# Shaping an antibody Fv against a Coriobacteriia serine protease

Target, a serine protease from Coriobacteriia (possibly a single domain of it): MYEPSKIMQSFFIAGFQYHDGALALKKLKAGKKLELIAEPDNPHDPDAVAIYRKGVHLGYVPGDSNATIAQLLRFGHANVLECRIMQVDKKADPWKQVRVGIYVTDNRKQKKAE

Starting antibody Fv: VH: QVQLQESGPGLVKPSETLSLTCTVSGFSIDGNLWHWVRQAPGKGLEWLGVILGGEPTLYNTPFTSRLTISVDTSKNQFSLKLSSVTAADTAVYYCARGNKKPLDHWGQGTLVTVSS VL: EIVLTQSPDFQSVTPKEKVTITCRASQSVINYLHWYQQKPDQSPKLLIKHATQLESGIPSRFSGSGSGTDFTLTINSLEAEDAATYYCQQSYIYPYTFGQGTKLEIK

Folding the sequences together gives this model.
């Protein structure tokens, strides 16, 4: 039996300590949905992908994991991706506090709208 | 549409506590960052602090001993209290929503005058 | 704390001219630099977010450029309603800070 969605990538949120992550940490739990926003105008990395929980900036997709995600987002294919928290460890070092998974959405049931 | 509205007394005596409330409509207060900013007459904008869901908060350094920001999610409101005020605290006070970093919605502002 | 220095402090301008306002940060803020417009007796209004992105509902004559420490707000073909004070603001690290403001007046 097919799973409705399969994990494509997983990683720890990069830069968590440098953004609003510390303010949000108590509210982050496994299973919560996150939003991915490409930053093609980022002067340090044109493939940068910011990670948000609602309006709170948590950090970035790591640079060694961001190329495919950035291309999909840049060309308007965000709807094929889903990002969710897999693990939160409040006692870990900041670069290991929040692990997320990127999943391919199951469009076999969703594609008839629009 | 998201709307923010400041309310509270427009006149506060020196050494007393300035108390303001921001009422948010059209958007749930939970899950975003909420800011207070002030502007003394004829002067620039000064960031005061931010809150997300009660704790933690962050305050601008000069205000850490006098400033309290709190949230009441049941009323969809957040509040500012500034103790031991002086004439230097006379300003227009704004509440604002932080959304993916910028302050994208602002209240209309309320002037608070500190005077005997 | 990151200091933002705007230039010029004041500019008197003729309608339909191109206006350029600069903002320099005391250290890199990457692209976490935003521009606001404040008309007399009004609250600030977000114009440009993340250095270059035009906020919804803002006329296309407004644009932003730059990254790191040097940023520019451009008004291409100034209109009379653009007379206002303009502020840059960084959101890279707390505390958030604003530039001192640039006042534009119409000749």
């Amino acid at each position: 039996m097919y799973e409705p969605s399969k994990i494509m990538q997983s990683f720890f949120i990069a830069g968590f300590q440098y953004h609003d992550g510390a303010l949000a940490l108590k509210k982050l739990k496994a299973g919560k949905k996150l939003e991915l926003i490409a930053e093609p105008d980022n002067p340090h990395d044109p493939d940068a992908v910011a990670i948000y929980r609602k309006g709170v900036h948590l950090g970035y997709v790591p640079g060694d994991s961001n190329a495919t995600i950035a291309q999909l987002l840049r060309f308007g294919h965000a709807n094929v991706l889903e990002c969710r928290i897999m693990q939160v460890d409040k006692k870990a070092d900041p670069w290991k506090q929040v692990r997320v998974g990127i999943y391919v959405t199951d469009n076999r049931k969703q594609k008839k709208a629009e | 549409q998201v709307q923010l509205q400041e309310s509270g007394p427009g006149l506060v005596k020196p050494s007393e506590t300035l108390s303001l409330t921001c009422t948010v409509s059209g958007f749930s207060i939970d899950g975003n960052l909420w800011h207070w900013v002030r502007q003394a007459p004829g002067k620039g904008l000064e960031w005061l602090g931010v809150i997300l869901g009660g704790e933690p908060t962050l305050y601008n350094t000069p205000f850490t001993s006098r400033l309290t920001i709190s949230v009441d999610t049941s009323k969809n409101q957040f509040s500012l209290k500034l103790s031991s005020v002086t004439a230097a605290d006379t300003a227009v006070y704004y509440c604002a929503r932080g959304n993916k970093k910028p302050l994208d919605h602002w209240g209309q502002g309320t002037l608070v005058t500190v005077s005997s | 704390e990151i200091v933002l220095t705007q230039s010029p402090d004041f500019q008197s301008v003729t309608p339909k001219e191109k206006v350029t306002i600069t903002c320099r940060a005391s250290q890199s803020v990457i692209n976490y630099l935003h521009w606001y417009q404040q008309k007399p007796d009004q609250s600030p209004k977000l114009l440009i977010k993340h250095a270059t992105q035009l906020e919804s509902g803002i006329p296309s004559r407004f644009s932003g450029s730059g990254s790191g420490t040097d940023f520019t707000l451009t008004i291409n073909s100034l209109e009379a309603e653009d007379a206002a004070t303009y502020y840059c603001q960084q959101s890279y690290i707390y505390p958030y800070t604003f530039g001192q403001g640039t006042k534009l007046e119409i000749k």

The site on the target includes a helical stretch carrying Asp20, Leu23, Ala24 and Lys27. Beside it, a turn at Lys54 and Gly55 joins the strands bearing Tyr52, Val56, His57 and Tyr60, while a separate loop presents Glu39, Asn42, Pro43 and His44. Numbering runs sequentially along each chain, without a standard antibody scheme.

All structures and outcomes here come from computer prediction, and none is measured experimentally. Each candidate is built on, and compared with, the reference: the best design so far, beginning with the starting Fv.

## Around the target's turn and helix

What happens with heavy-chain Lys100→Met / light-chain Ile30→Gln?

Result: The pair is predicted to be damaging, so the starting Fv remains the reference. There, Lys100 in CDR-H3 forms a salt bridge with target Glu35, lies against Tyr52 and shares a backbone hydrogen bond with Gly55. Ile30 in CDR-L1 rests on target Pro43 and His44. The candidate cannot be placed reliably on the target, so its contacts are unknown, and neither mutation can be blamed alone.

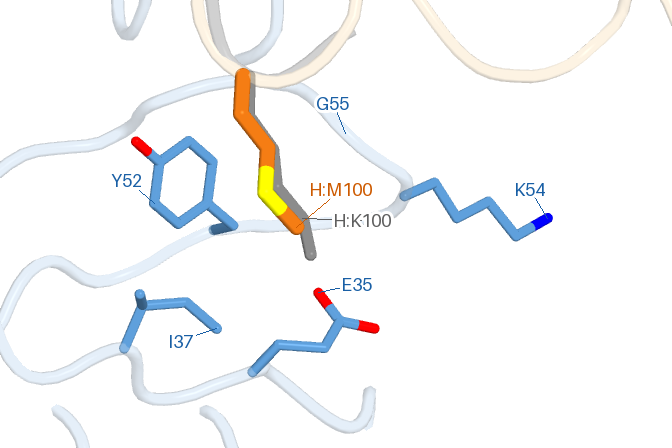
Heavy-chain Lys100→Met near target Glu35, Tyr52 and Gly55, with the old side chain gray, the new one orange and target residues blue. Throughout, dashed lines are the polar contacts of just the one model drawn; only those that persist from model to model count as bonds in the text.

How does heavy-chain Pro56→Ser fare?

Result: It is computed to be favorable and enters the reference. Proline at this CDR-H2 position leans on target Leu23. Serine keeps that contact and adds a hydrogen bond to the leucine's backbone, which proline cannot donate and which plausibly explains the gain. Nearby, heavy-chain Leu33 picks up target Val56, while heavy-chain Leu58 lets go of target Leu23.

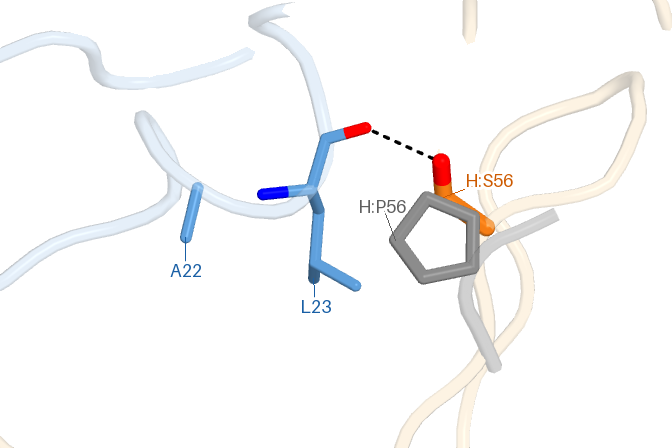
Heavy-chain Pro56→Ser beside target Ala22 and Leu23.

What does heavy-chain Asn99→Phe do?

Result: By the model, this candidate is more likely to bind, and it becomes the reference. Asparagine in CDR-H3 only grazes target Gly55, whereas phenylalanine lies against both Lys54 and Gly55. Glycine leaves the backbone of the turn exposed, and a flat ring probably covers it better than a small amide does. Heavy-chain Lys100 gives up its own packing against target Gly55.

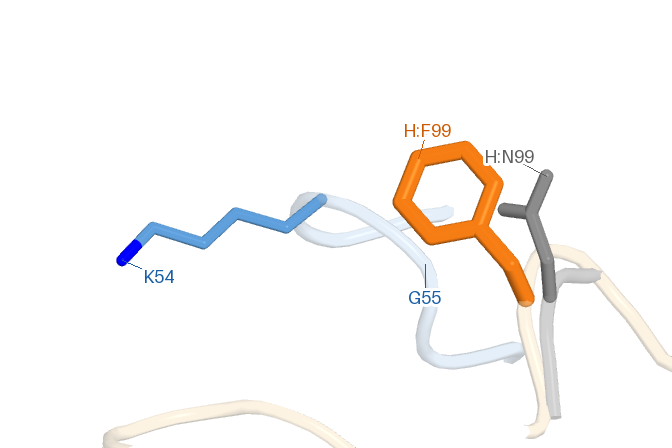
Heavy-chain Asn99→Phe with target Lys54 and Gly55.

## The target's strands and neighboring loops

What follows from light-chain Tyr32→Lys?

Result: The mutation is predicted to be tolerated, with no gain, and is not kept. Tyrosine in CDR-L1 hydrogen-bonds to target Glu39 and Tyr60 and sits against His57. Lysine preserves the bond to Tyr60 and forms a salt bridge with Glu39, but loses the His57 contact. In this reference, the charge pair may offset the missing ring.

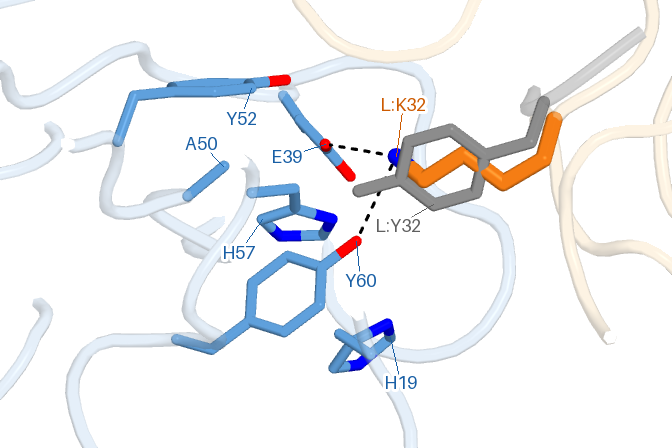
Light-chain Tyr32→Lys among target Glu39, His57 and Tyr60.

How does heavy-chain Lys100→Phe / light-chain Ile30→Val compare?

Result: Together they are predicted to be advantageous, and both are carried forward. Phe100 replaces the salt bridge to target Glu35 with packing, covers Tyr52 and Gly55, and keeps the backbone hydrogen bond to Gly55, though the contact with Ile37 lapses. The smaller Val30 still meets target Asn42 but no longer Pro43 or His44. Heavy-chain Lys101 gains contact with target Tyr52, and heavy-chain Phe99 loses target Lys54.

An aromatic ring may suit this surface better than flexible lysine or methionine. However, each replacement of Lys100 comes with a different light-chain mutation, so the credit cannot be divided.

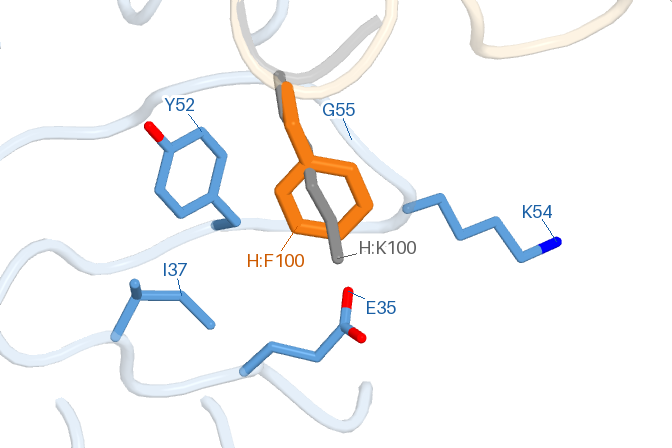
Heavy-chain Lys100→Phe with target Glu35, Tyr52 and Gly55.

What is the effect of heavy-chain Gly31→Asp / light-chain Tyr92→Asn?

Result: The combination is computed to be favorable and becomes the reference. Gly31 in CDR-H1 only brushes target Val56, while aspartate forms a salt bridge with Lys54. In CDR-L3, Tyr92 rests on target His19, and asparagine merely skims Tyr18 and His19. The salt bridge from heavy-chain Lys101 to target Asp20 disappears, as does a hydrogen bond from light-chain Tyr32 to target His57. The new charge pair is a plausible source of the gain, but neither mutation is tested alone.

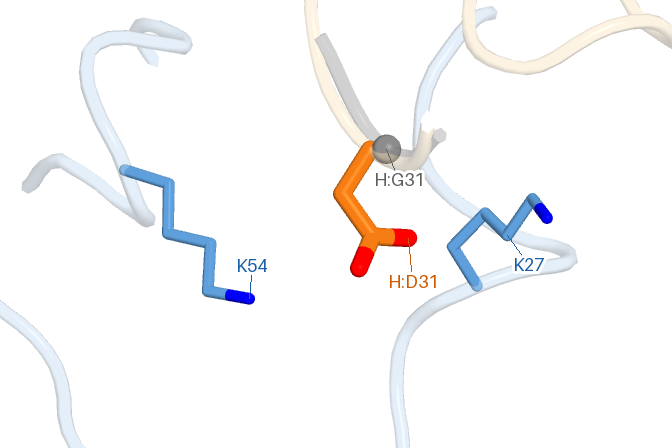
Heavy-chain Gly31→Asp with target Lys27 and Lys54.

## The base of CDR-H3 and the CDR-H2 loop

What does heavy-chain Leu103→Phe change?

Result: The candidate is about as likely to bind as the reference, by the model, and leucine stays. Neither side chain makes lasting contact with the target from this CDR-H3 position. Heavy-chain Phe100 reaches target Ile37, and the bonds just lost to target Asp20 and His57 return, yet these additions bring no clear benefit.

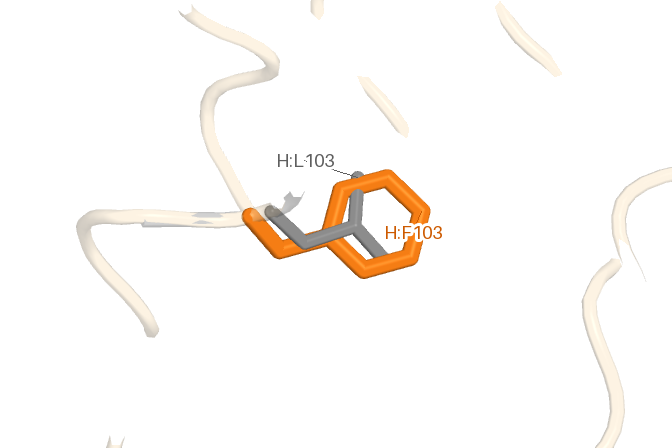
Heavy-chain Leu103→Phe, with no target residue near enough to draw.

What about heavy-chain Thr57→Ser?

Result: It is predicted to be tolerated, leaving the reference unchanged. Threonine and serine both make only glancing contact with target Leu23, so the methyl group that distinguishes them probably contributes little.

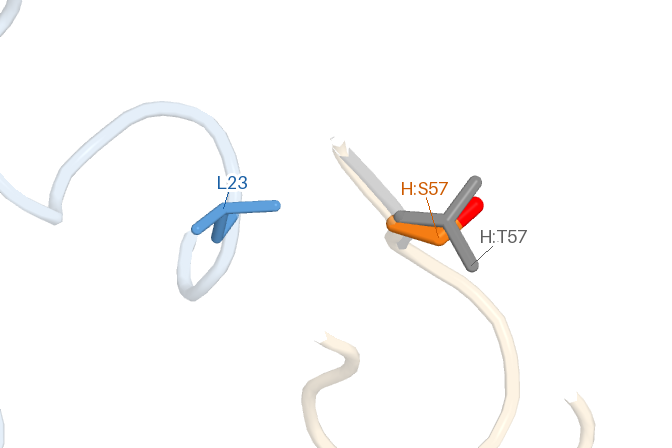
Heavy-chain Thr57→Ser near target Leu23.

How does heavy-chain Leu52→Trp fare?

Result: This mutation is predicted to be severely damaging and is dropped. Leucine in CDR-H2 fits against a hydrophobic patch formed by target Leu23, Ala24 and Val56. Tryptophan touches the same residues plus Lys27. Heavy-chain Leu33 also gains target Leu23, and the bonds to target Asp20 and His57 reappear. The contacts alone do not explain the loss, though the bulky indole may strain a fit that suits leucine.

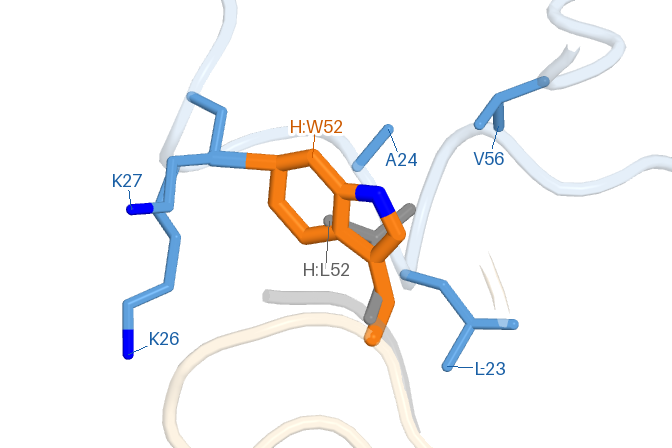
Heavy-chain Leu52→Trp with target Leu23, Ala24, Lys27 and Val56.

What happens with heavy-chain Gly54→Ser?

Result: The effect is computed to be neutral, and the reference keeps glycine. Gly54 has no persistent target contact, while serine lies against target Lys27. A small contact with a flexible lysine may simply be worth little.

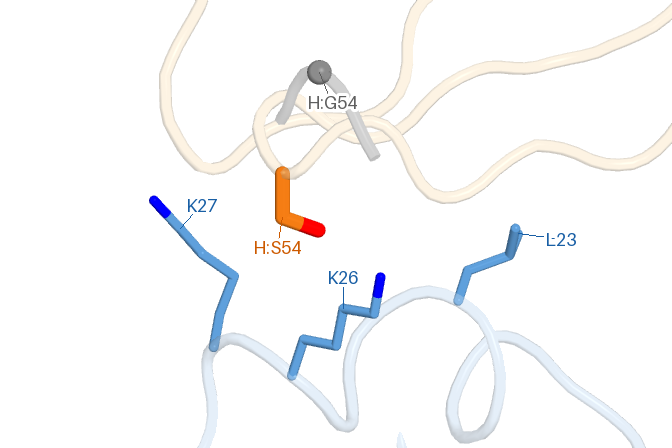
Heavy-chain Gly54→Ser near target Leu23, Lys26 and Lys27.

## The light-chain loops and adjoining heavy-chain surface

What follows from light-chain Tyr32→Leu / Tyr94→Leu?

Result: The candidate is far less likely to bind, by the model, and is set aside. Leu32 loses the hydrogen bonds to target Glu39 and Tyr60 and scarcely reaches His57. Leu94 in CDR-L3 still meets target Leu23 but loses the hydrogen bond to Asp20.

Heavy-chain contacts shift too: Asp30 and Gly53 gain backbone hydrogen bonds with target Lys27, Phe100 gains target Ile37, and Leu52 loses target Val56. Leucine's side chain cannot replace tyrosine's polar bonds, which probably explains the decline, although each position's share is unknown.

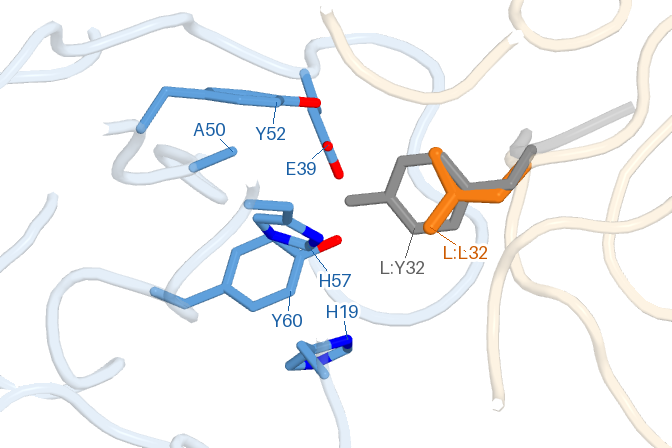
Light-chain Tyr32→Leu among target Glu39, His57 and Tyr60.

What does heavy-chain Phe99→Tyr do?

Result: Tyrosine is predicted to be tolerated but offers no advantage, so phenylalanine stays. Either ring rests on target Gly55, and the added hydroxyl finds no target partner. This suggests that the ring is the useful part.

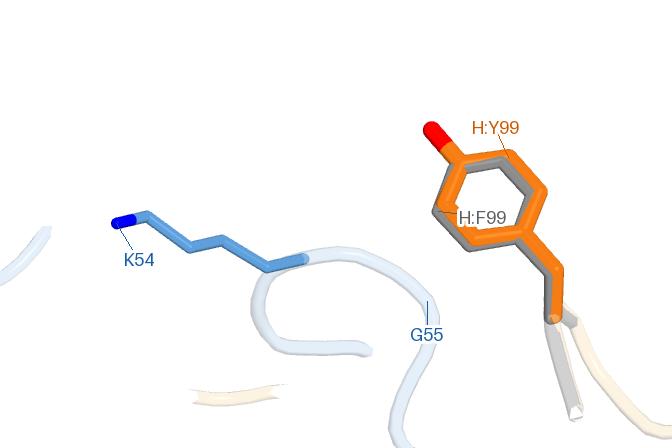
Heavy-chain Phe99→Tyr beside target Lys54 and Gly55.

How does light-chain Tyr32→Lys fare on the present reference?

Result: Here it is computed to be strongly unfavorable and is not adopted. Lysine again pairs with target Glu39, bonds to Tyr60 and gives up His57. Heavy-chain Lys101 regains its salt bridge to target Asp20, while heavy-chain Leu52 loses target Val56.

The local exchange matches the one tolerated earlier, so it does not explain the difference. The reference has since changed at heavy-chain positions 31 and 100 and light-chain positions 30 and 92, which may leave it more dependent on the tyrosine ring.

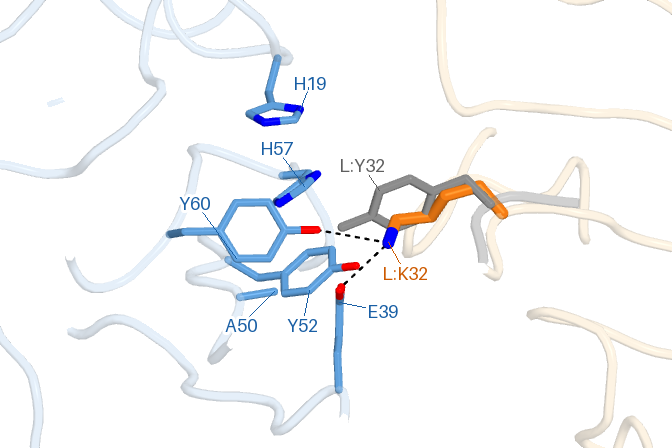
Light-chain Tyr32→Lys with target His19, Glu39, His57 and Tyr60.

What is the effect of heavy-chain Val50→Trp / Phe99→Trp?

Result: The pair is predicted to be highly damaging, and the reference stands. Before mutation, Val50 in CDR-H2 just brushes target Leu23, and Phe99 covers target Gly55. Afterward, the model finds no dependable arrangement of the complex. Crowding by the large indoles is possible, but there are no contacts to confirm it or to single out either mutation.

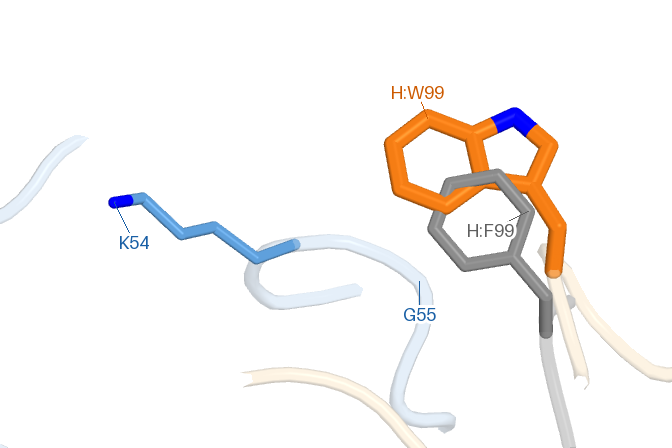
Heavy-chain Phe99→Trp with target Lys54 and Gly55.

How does heavy-chain Phe99→Tyr / Lys101→Thr compare?

Result: These mutations are computed to be neutral together, and neither is kept. Tyr99 again rests on target Gly55. Lys101 in CDR-H3 hydrogen-bonds to target His19 and lies along Tyr52 and His57, whereas threonine retains only His57. Light-chain Tyr32 adds packing with target Glu39 and a hydrogen bond to His57, which may compensate for the shorter side chain.

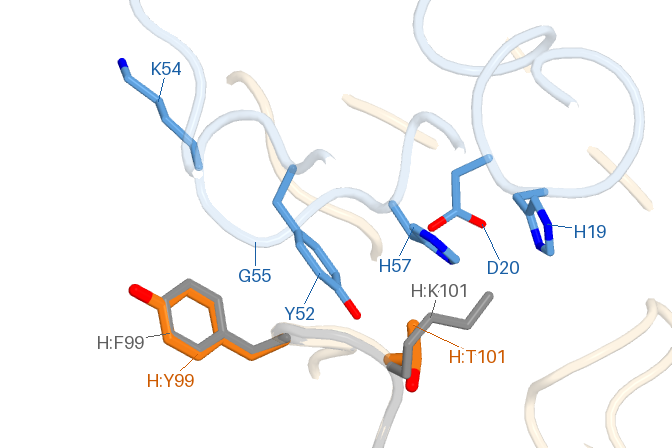
Heavy-chain Phe99→Tyr / Lys101→Thr with target His19, Tyr52, Gly55 and His57.

What happens with light-chain Ser28→Trp?

Result: By the model, the candidate is less likely to bind, so serine stays. Ser28 in CDR-L1 hydrogen-bonds to target His44. Tryptophan exchanges that bond for packing against Pro43 and His44, which suggests that this loop is better served by a small polar partner than by bulk.

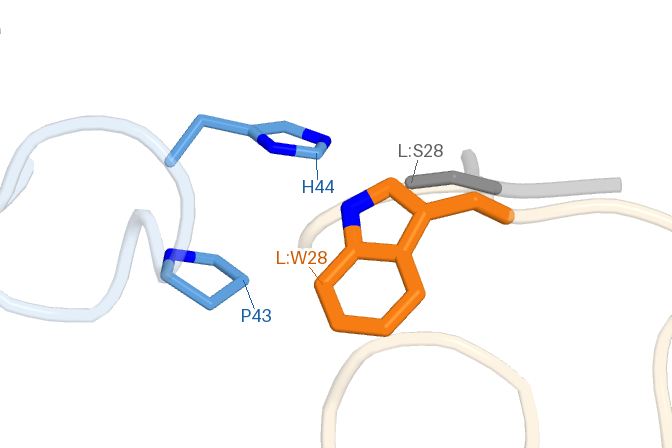
Light-chain Ser28→Trp beside target Pro43 and His44.

## The whole interface

The best design carries heavy-chain Gly31→Asp / Pro56→Ser / Asn99→Phe / Lys100→Phe and light-chain Ile30→Val / Tyr92→Asn. By the model, it is far more likely to bind than the starting Fv, and its interface is predicted with confidence.

Its sequence: VH: QVQLQESGPGLVKPSETLSLTCTVSGFSIDDNLWHWVRQAPGKGLEWLGVILGGESTLYNTPFTSRLTISVDTSKNQFSLKLSSVTAADTAVYYCARGFFKPLDHWGQGTLVTVSS VL: EIVLTQSPDFQSVTPKEKVTITCRASQSVVNYLHWYQQKPDQSPKLLIKHATQLESGIPSRFSGSGSGTDFTLTINSLEAEDAATYYCQQSNIYPYTFGQGTKLEIK

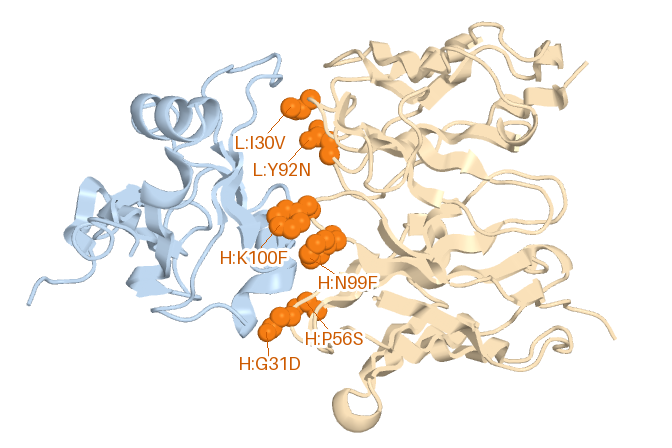
The whole final complex, with the target pale blue, the binder pale orange and side chains that differ from the start as orange spheres.

At the target's turn, the predictions favor aromatic cover over Gly55 and nearby Tyr52: phenylalanine or tyrosine at heavy-chain 99, and phenylalanine at heavy-chain 100 with its backbone hydrogen bond intact. Acidic heavy-chain Asp30 and Asp31 complement target Lys27 and Lys54. The support for Phe100 and Asp31 comes only from paired mutations, and Asp30 is never varied.

Along the helix, the predictions favor leucine at heavy-chain 52 for the hydrophobic patch and serine at heavy-chain 56 for the backbone of target Leu23. On the light chain they favor hydrogen-bonding side chains: Ser28 for target His44, Tyr32 for target Glu39 and Tyr60, and probably Tyr94 for target Asp20. Heavy-chain positions 54, 57, 101 and 103 show some latitude.

The predictions argue against tryptophan at heavy-chain 52, at light-chain 28, or at heavy-chain 50 and 99 together. They also disfavor heavy-chain Met100 paired with light-chain Gln30, and leucines replacing light-chain Tyr32 and Tyr94 together. Lysine at light-chain 32 is best avoided as well, since its predicted tolerance in one reference does not carry over to another.